Fitting a minibinder to the UPF0738 protein BpOF4_01860

This site on the UPF0738 protein BpOF4_01860 mixes oily and polar chemistry. Aromatic and aliphatic side chains lie among acidic residues, asparagines and exposed backbone, spread over strands, helices and loops. A binder has to cover the greasy parts without leaving the polar groups short of hydrogen-bond partners.

Target sequence: MKKLNVLEITKNSEGYAAACEHTFTQDEIKGIKAGERMLVDSDGLALIYIIEDDEQFYYVSFGQNTWPMLDEAYKTETPLILEFDSNHTLELVQLHAELDFLLENIEGNSNYGEELETAVCEVFKKTV

Starting binder, 92 residues: SKNSDISDEDLEEIEEMAEEIKQAYKEGKSKEEIISLYIKFKEKVKEVVEKYFGPDVTIGKNNLNPSEFKSKKSYLVLYLYQNMLFYIRLLQ

Predicted structure:
């Protein structure tokens, strides 16, 4: 499996933590770095952050249930930390910048699909 | 049915076409010009995807499924494709 589903995002004293499902071994985790890119999975109604090792990219999938907390991290410009387990974490650098571009791009853009556009705009609307 | 990866030459061409769209937008080129560049870009992306992943793998109007793109080069193509949607969003 090349996809990591984020189960939940929680706020703690150091920022926001994204808990995920994965099948990586400890040695594989050591080779993983932030890919600094986000894209959309329209069929899955998910926002994707790319992580990588020397061989390939892997998907960190933010499903709709995670969007409220993801939006909070985005709006407060607080780091989001991917947690593989209690001892192995990865900061998702450039997440704010990439998400900012995606949100601007999706708004009013039927190429992403009406269902995705509606869902994203409902959650990520600016309140200020 | 499947090649293992997109050639460096095909990826470079796609990157250059995407940059051309970005530059045209930055320079304030007409909507017609940007649409023309985008159509060529989309046709090239479709050609490359079909060449390396077969005709059953589509980028399609609303089919942006990243699980069909398993190499770093194929993800870069999908990433560029989605980013270029920015430049034509007001033209649909």
């Amino acid at each position: 499996m090349k996809k990591l589903n984020v189960l939940e995002i929680t706020k703690n004293s150091e920022g926001y933590a994204a808990a995920c499902e994965h099948t990586f071994t400890q040695d594989e985790i050591k080779g993983i770095k932030a890919g600094e890119r986000m894209l959309v999975d329209s069929d899955g109604l998910a926002l994707i952050y790319i992580i990588e090792d020397d061989e390939q990219f892997y998907y960190v999938s933010f499903g709709q249930n995670t969007w409220p907390m993801l939006d909070e991290a985005y709006k407060t410009e607080t780091p989001l930390i991917l947690e593989f387990d209690s001892n192995h974490t990865l900061e998702l650098v450039q997440l704010h910048a990439e998400l900012d571009f995606l949100l601007e791009n999706i708004e009013g853009n039927s190429n992403y699909g009406e269902e995705l556009e509606t869902a994203v705009c409902e959650v990520f609307k600016k309140t200020v | 049915s499947k090649n293992s990866d997109i050639s460096d030459e095909d990826l470079e061409e796609i990157e250059e076409m995407a940059e051309e769209i970005k530059q045209a937008y930055k320079e304030g080129k007409s909507k017609e010009e940007i649409i023309s560049l985008y159509i060529k870009f989309k046709e090239k992306v479709k050609e490359v995807v079909e060449k390396y992943f077969g005709p059953d793998v589509t980028i399609g109007k609303n089919n942006l499924n990243p699980s069909e793109f398993k190499s770093k080069k194929s993800y870069l193509v999908l990433y560029l494709y989605q980013n270029m949607l920015f430049y034509i969003r007001l033209l649909q």

The binder approaches with its third helix and the loop leading into it. Each mutant is made from, and compared with, the best design so far, called the parent sequence. All structures and outcomes here are model predictions, and none has been checked by experiment.

1. N62T leaves the predicted chance of binding about the same. Binder loop residue Asn62 only grazes the target from Ser110 to Gly113, and threonine is similarly peripheral, brushing target Ser42 and Asn111. Binder Gln82 loses a backbone hydrogen bond to target Tyr112 at no evident cost. The parent sequence stays.

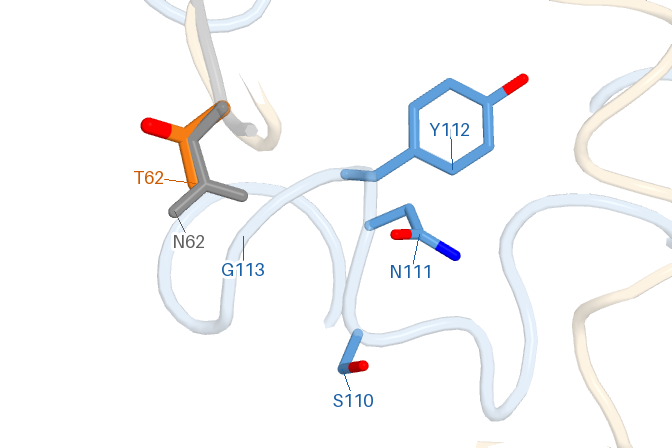
N62T near target Ser110, Asn111, Tyr112 and Gly113, with the old side chain gray, the new one orange and target residues blue. The close-ups each come from a single predicted structure, whose polar contacts are dashed; the text counts only contacts that most of the models share.

2. K72R+L78E+F86K is less likely to bind, by the model, which finds no reliable placement for it. In the parent's third helix, Lys72 forms a salt bridge with target Glu52, Leu78 skims target Leu39, and Phe86 rests against target Phe101, Glu104 and Asn105. Putting charges beside hydrophobic residues may be the trouble, but the swaps cannot be judged separately.

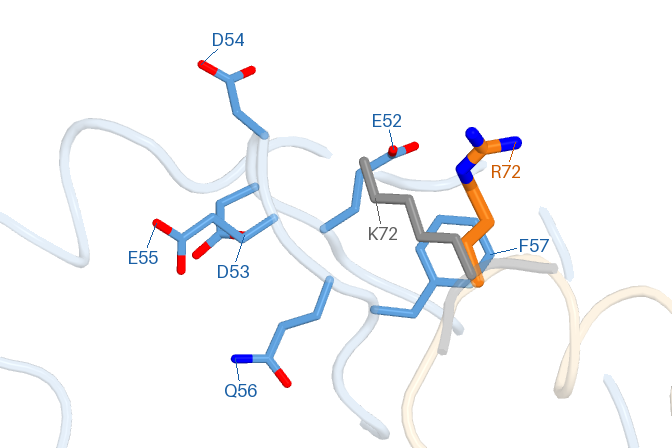
K72R, laid onto the parent's pose, with target Glu52, Asp53, Gln56 and Phe57.

3. L85V lowers the predicted likelihood of binding. Leu85, in the binder's third helix, lies against target Asn111 and Tyr112 and makes a backbone hydrogen bond to Asn109. Valine is shorter and less suited to a helix, so it may fail to fill this space. The mutant's pose is too uncertain to confirm that.

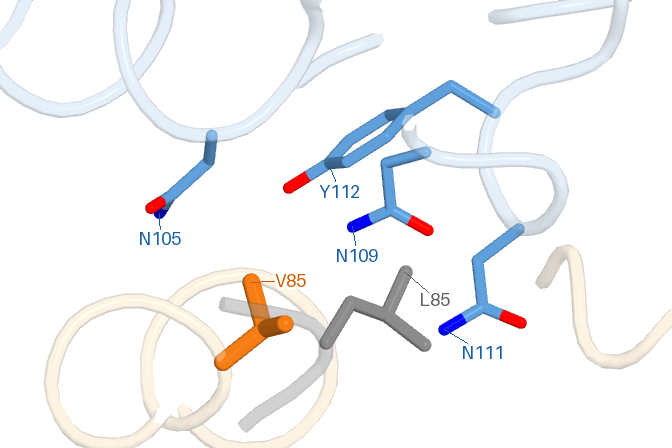
L85V with target Asn105, Asn109, Asn111 and Tyr112.

4. With Q82T, binding becomes far less likely in the model, and no dependable pose emerges. Binder Gln82 reaches from the same helix to target Leu39 and Val40, hydrogen-bonding to the Val40 backbone, while further backbone hydrogen bonds link it to target Asn105 and Tyr112. Threonine is also polar, but probably too short to span this gap.

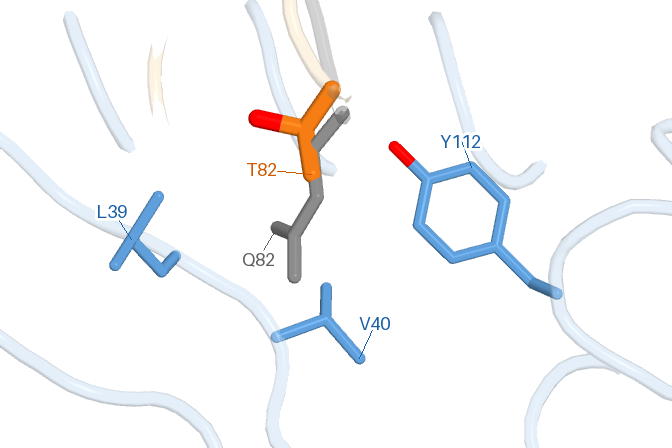
Q82T with target Leu39, Val40 and Tyr112.

5. L85W+R89I is much less likely to bind, by the model, and cannot be placed with confidence. Tryptophan may crowd target Asn111 and Tyr112 where binder Leu85 fits. Isoleucine cannot reproduce the side-chain hydrogen bond from binder Arg89, near the helix end, to the backbone of target Glu104. Either swap could be responsible.

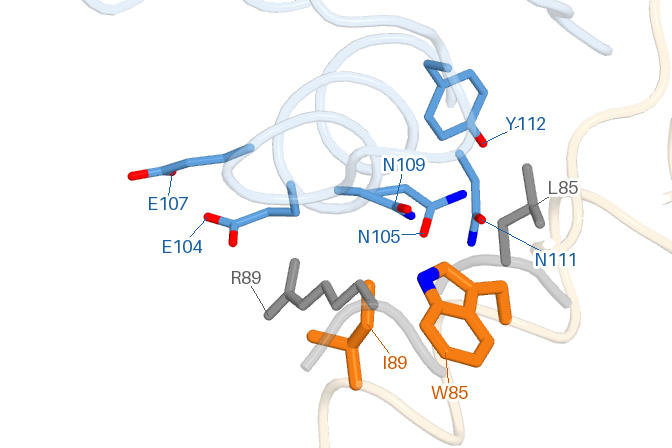
L85W+R89I with target Glu104, Asn105, Asn109, Asn111 and Tyr112.

6. The model rates N63M+R89H more likely to bind. Binder loop position 63 has no lasting target contact as either asparagine or methionine. His89 keeps the contact that Arg89 makes with target Asn109 but gives up the hydrogen bond to the Glu104 backbone, so that bond appears dispensable. The contacts do not explain the gain, and neither swap can claim it alone. This mutant becomes the parent sequence.

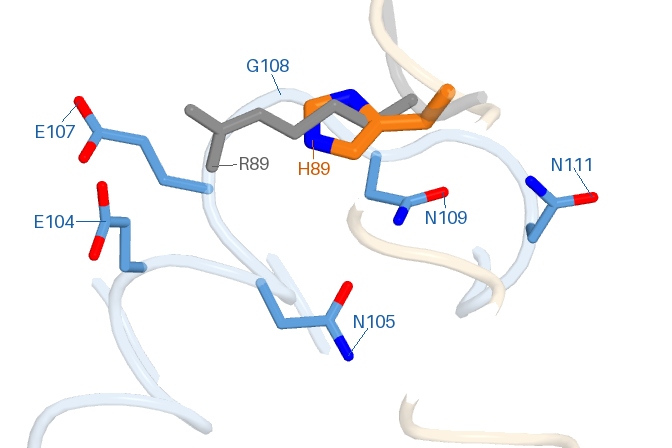
R89H with target Glu104, Asn105, Glu107 and Asn109.

7. F69R+F86S sharply reduces the modelled chance of binding, leaving no trustworthy pose. In the current parent, binder loop residue Phe69 only brushes target Met1, whereas Phe86 covers target Phe101, Glu104 and Asn105. Serine would leave much of that patch uncovered, though the new loop arginine may also contribute.

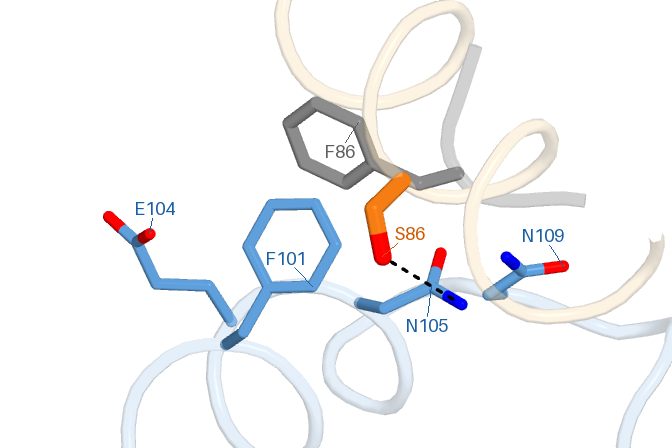
F86S with target Phe101, Glu104, Asn105 and Asn109.

8. P66S+Y79K is also far less likely to bind in the model, with no convincing placement. Binder Pro66 sits against target Leu39 and Asp41, and its ring may stiffen the loop. Helix residue Tyr79 lies along target Arg37, Met38 and Leu39 and hydrogen-bonds to Glu98. Lysine could in principle pair with Glu98, but it lacks the flat ring and brings positive charge near Arg37. The two effects are not separable here.

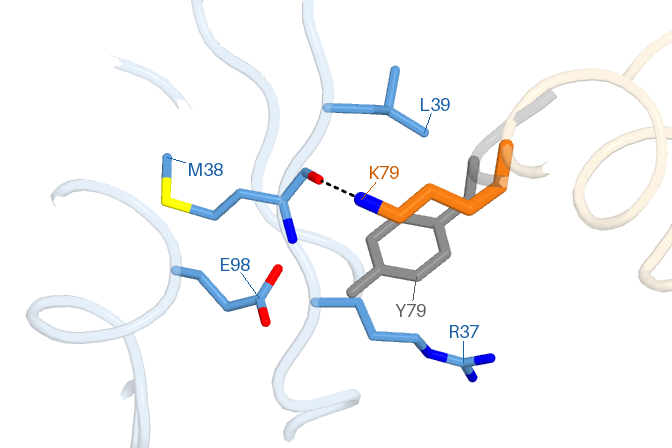
Y79K with target Arg37, Met38, Leu39 and Glu98.

9. K61R+F69Y+L76F raises the predicted likelihood of binding. In the binder's loop, Lys61 has no stable contact, while Arg61 just reaches target Asn111, Tyr112 and Gly113. Tyr69 adds light contact with target Phe57 and Tyr59. In the helix, Phe76 keeps the contact of Leu76 with target Arg37, whose charge can suit an aromatic face, but loses Phe57. Nearby, binder Gln82 gains the target Met38 backbone and Leu102, while its packing on Val40 and some contacts of binder Tyr75 and Tyr79 lapse. No single swap can be credited, and all three are carried forward.

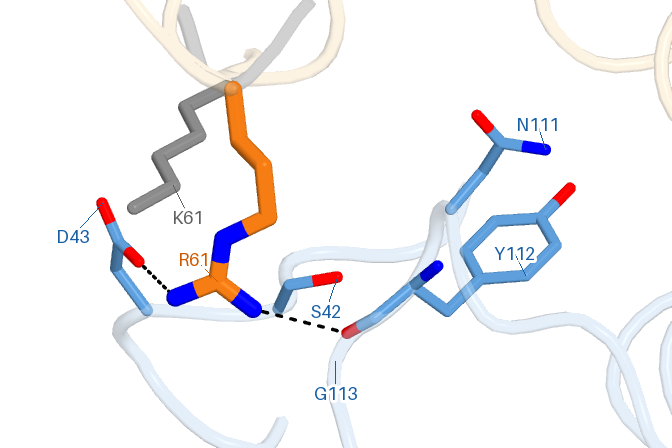
K61R with target Ser42, Asp43, Asn111, Tyr112 and Gly113.

10. Predicted binding becomes far less likely with L64A+Q82H, whose pose is unresolved. Alanine trims binder Leu64, a loop residue resting on target Asn111. Histidine replaces Gln82, which in this parent hydrogen-bonds to the backbone of target Met38 and Val40. A rigid ring may not match the reach of the flexible amide. That would agree with Q82T, although the loop swap clouds the comparison.

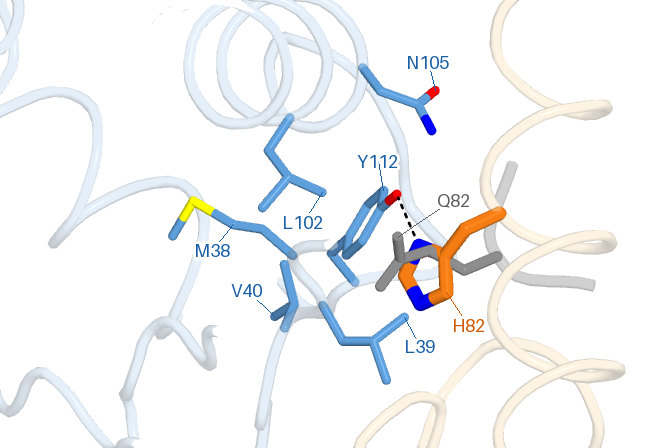
Q82H with target Met38, Leu39, Val40, Leu102, Asn105 and Tyr112.

11. F53I is more likely to bind, by the model. Position 53 lies in the binder's second helix, and neither side chain stays in contact with the target. Binder Gln82 regains its packing on target Val40 and lets go of the Met38 backbone and Leu102. Isoleucine may subtly adjust the binder's own fold, but the contacts give no clear cause. The swap joins the parent sequence.

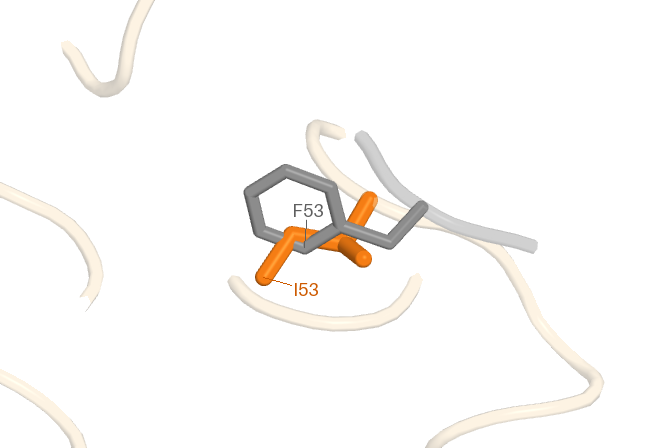
F53I, with no target residue close enough to be drawn.

12. Y69A makes binding much less likely in the model. Binder Tyr69 only lightly touches target Met1, Phe57 and Tyr59, and alanine even picks up a backbone hydrogen bond to target Lys2. However, binder Leu64 loses target Asn111, Pro66 loses Ile48, and Lys72 loses its bond to the Asp54 backbone. These scattered losses suggest that the aromatic ring helps hold the loop in shape.

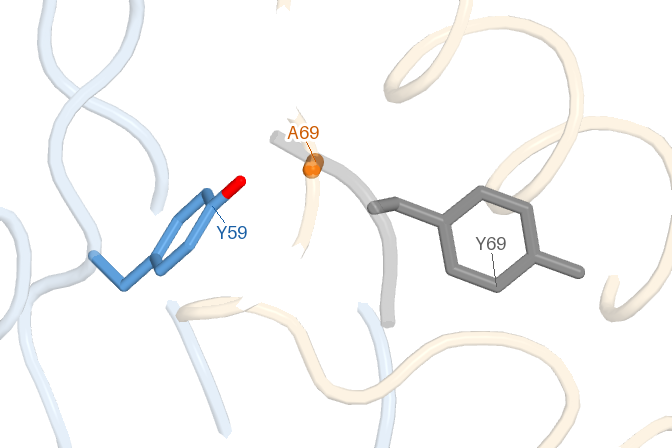
Y69A with target Tyr59.

13. The predicted chance of binding falls steeply with F86H. Histidine keeps the contacts of binder Phe86 with target Phe101, Glu104 and Asn105. Elsewhere, binder Leu64 gains contact with target Tyr112, and Gln82 loses its backbone hydrogen bond to that residue. Such small shifts hardly explain the drop. A smaller, more polar ring probably covers Phe101 less favorably, even with the same neighbors.

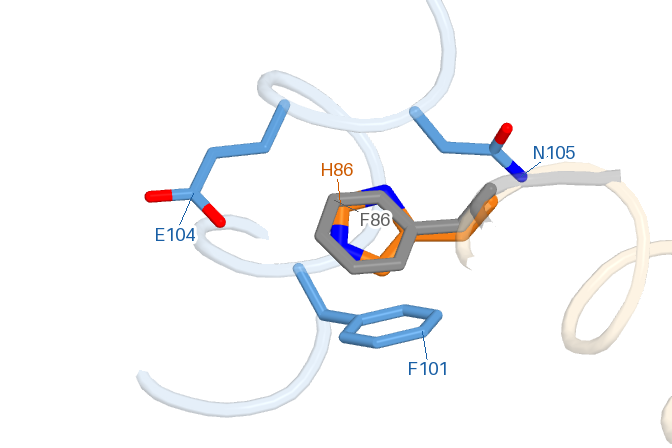
F86H with target Phe101, Glu104 and Asn105.

14. R61M+Y69F+L85D is far less likely to bind, by the model, and has no settled pose. Binder Arg61 now hydrogen-bonds to the backbone of target Ser110 and Asn111, which the methionine side chain cannot do. Aspartate puts a charge where Leu85 meets target Asn111 and Tyr112. Y69F looks the mildest swap, since earlier parents carry phenylalanine there, but none is isolated.

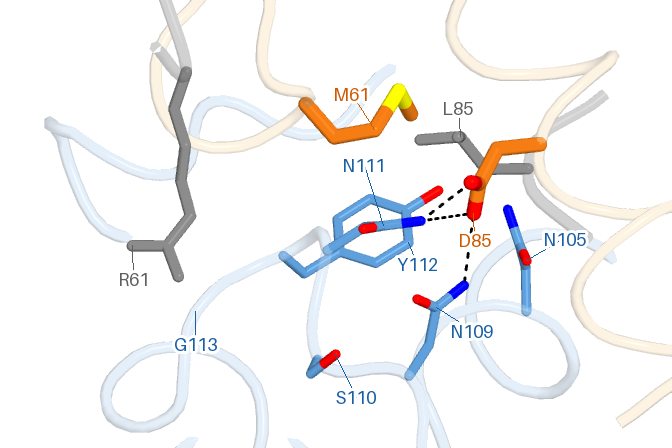
L85D+R61M with target Asn109, Ser110, Asn111 and Tyr112.

15. K72H greatly lowers the modelled likelihood of binding. Binder Lys72 forms a salt bridge with target Glu52, hydrogen-bonds to the backbone of Asp53 and Asp54, and lies along Gln56 and Phe57. Histidine retains only the Phe57 contact. Shorter and mostly uncharged, it appears unable to satisfy this acidic turn.

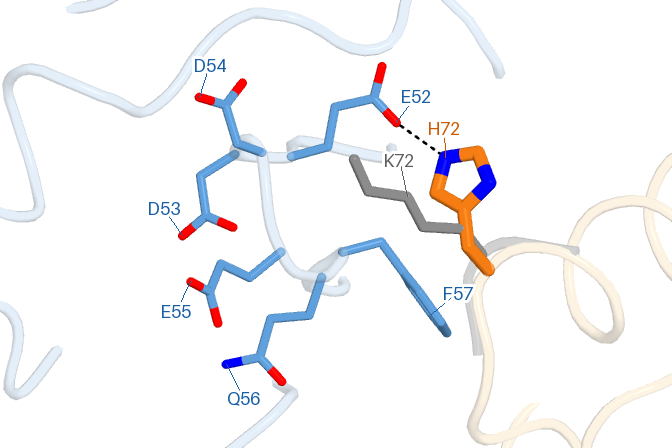
K72H with target Glu52, Asp53, Asp54, Gln56 and Phe57.

16. The model finds R61Q+F86K much less likely to bind. Binder Gln61 merely grazes target Asn111, without the hydrogen bonds of arginine. Lys86 still meets target Phe101 and Asn105 but loses Glu104, despite their opposite charges. Binder Leu64, Pro66 and Gln82 also shed contacts, while Lys72 and His89 gain some. The result fits a preference for phenylalanine at 86, though both swaps may matter.

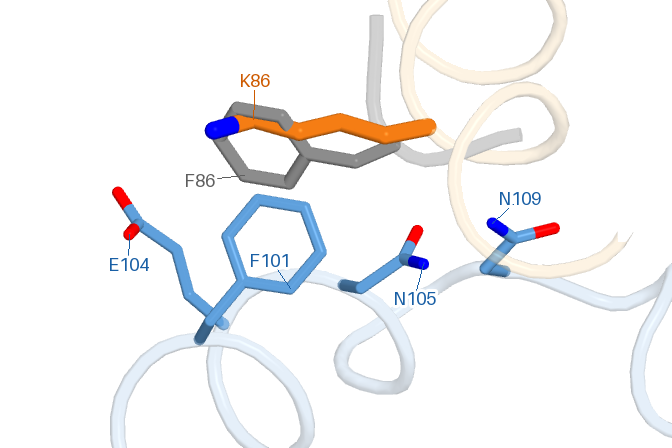
F86K with target Phe101, Glu104, Asn105 and Asn109.

17. With K72M+Y75F+Y79I, predicted binding is far less likely and no credible pose appears. Each swap removes a polar tip from the binder's third helix: the Lys72 charge that pairs with target Glu52, the Tyr75 hydroxyl that can bond to target Arg37 and Glu52, and the Tyr79 hydroxyl facing target Glu98. Hydrophobic bulk alone seems a poor substitute, though the individual costs are unknown.

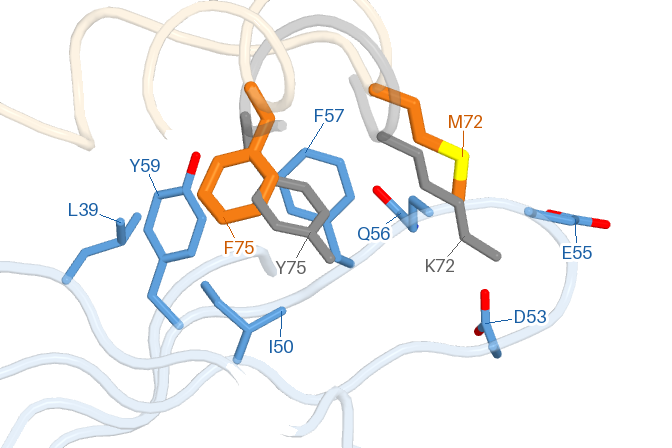
K72M+Y75F with target Leu39, Ile50, Asp53, Gln56, Phe57 and Tyr59.

The best design is mutant 11, which carries F53I+K61R+N63M+F69Y+L76F+R89H. By the model, it is far more likely to bind than the starting binder, and its interface is predicted with confidence.

Final sequence: SKNSDISDEDLEEIEEMAEEIKQAYKEGKSKEEIISLYIKFKEKVKEVVEKYIGPDVTIGRNMLNPSEYKSKKSYFVLYLYQNMLFYIHLLQ

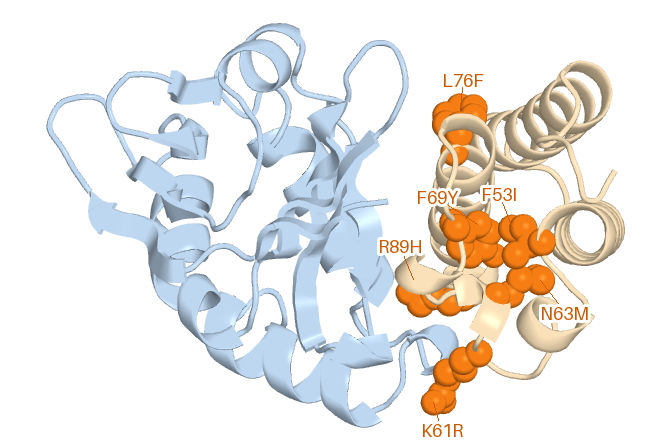
The final complex, with the target pale blue, the binder pale orange and side chains that differ from the start as orange spheres.

For this target, the predictions favor a helix that combines hydrophobic cover with well-placed polar tips. Single swaps give the clearest guidance: binder position 72 wants lysine's reach and charge at target Glu52, position 82 a long amide for the Val40 backbone, position 85 leucine against Asn111 and Tyr112, and position 86 phenylalanine against Phe101. Loop position 69 favors an aromatic ring despite its light contact, and isoleucine is preferred to phenylalanine at 53, away from the interface.

Support for the other binder positions comes from combined swaps and the final pose. Tyr75 and Tyr79 offer rings and hydrogen bonds around target Arg37, Glu52 and Glu98, with Phe76 also against Arg37. Arg61 bonds to the backbone of target Ser110 and Asn111, and His89 to Asn109 and the Glu107 backbone. Leu64 and Pro66 supply packing from the loop.

The predictions argue against shortening the side chains at 69, 72, 82 or 85, putting polar or charged groups at 86, and stripping the polar tips from 72, 75 and 79 together. Even a swap that preserves a residue's contacts can be strongly disfavored when it changes their chemistry.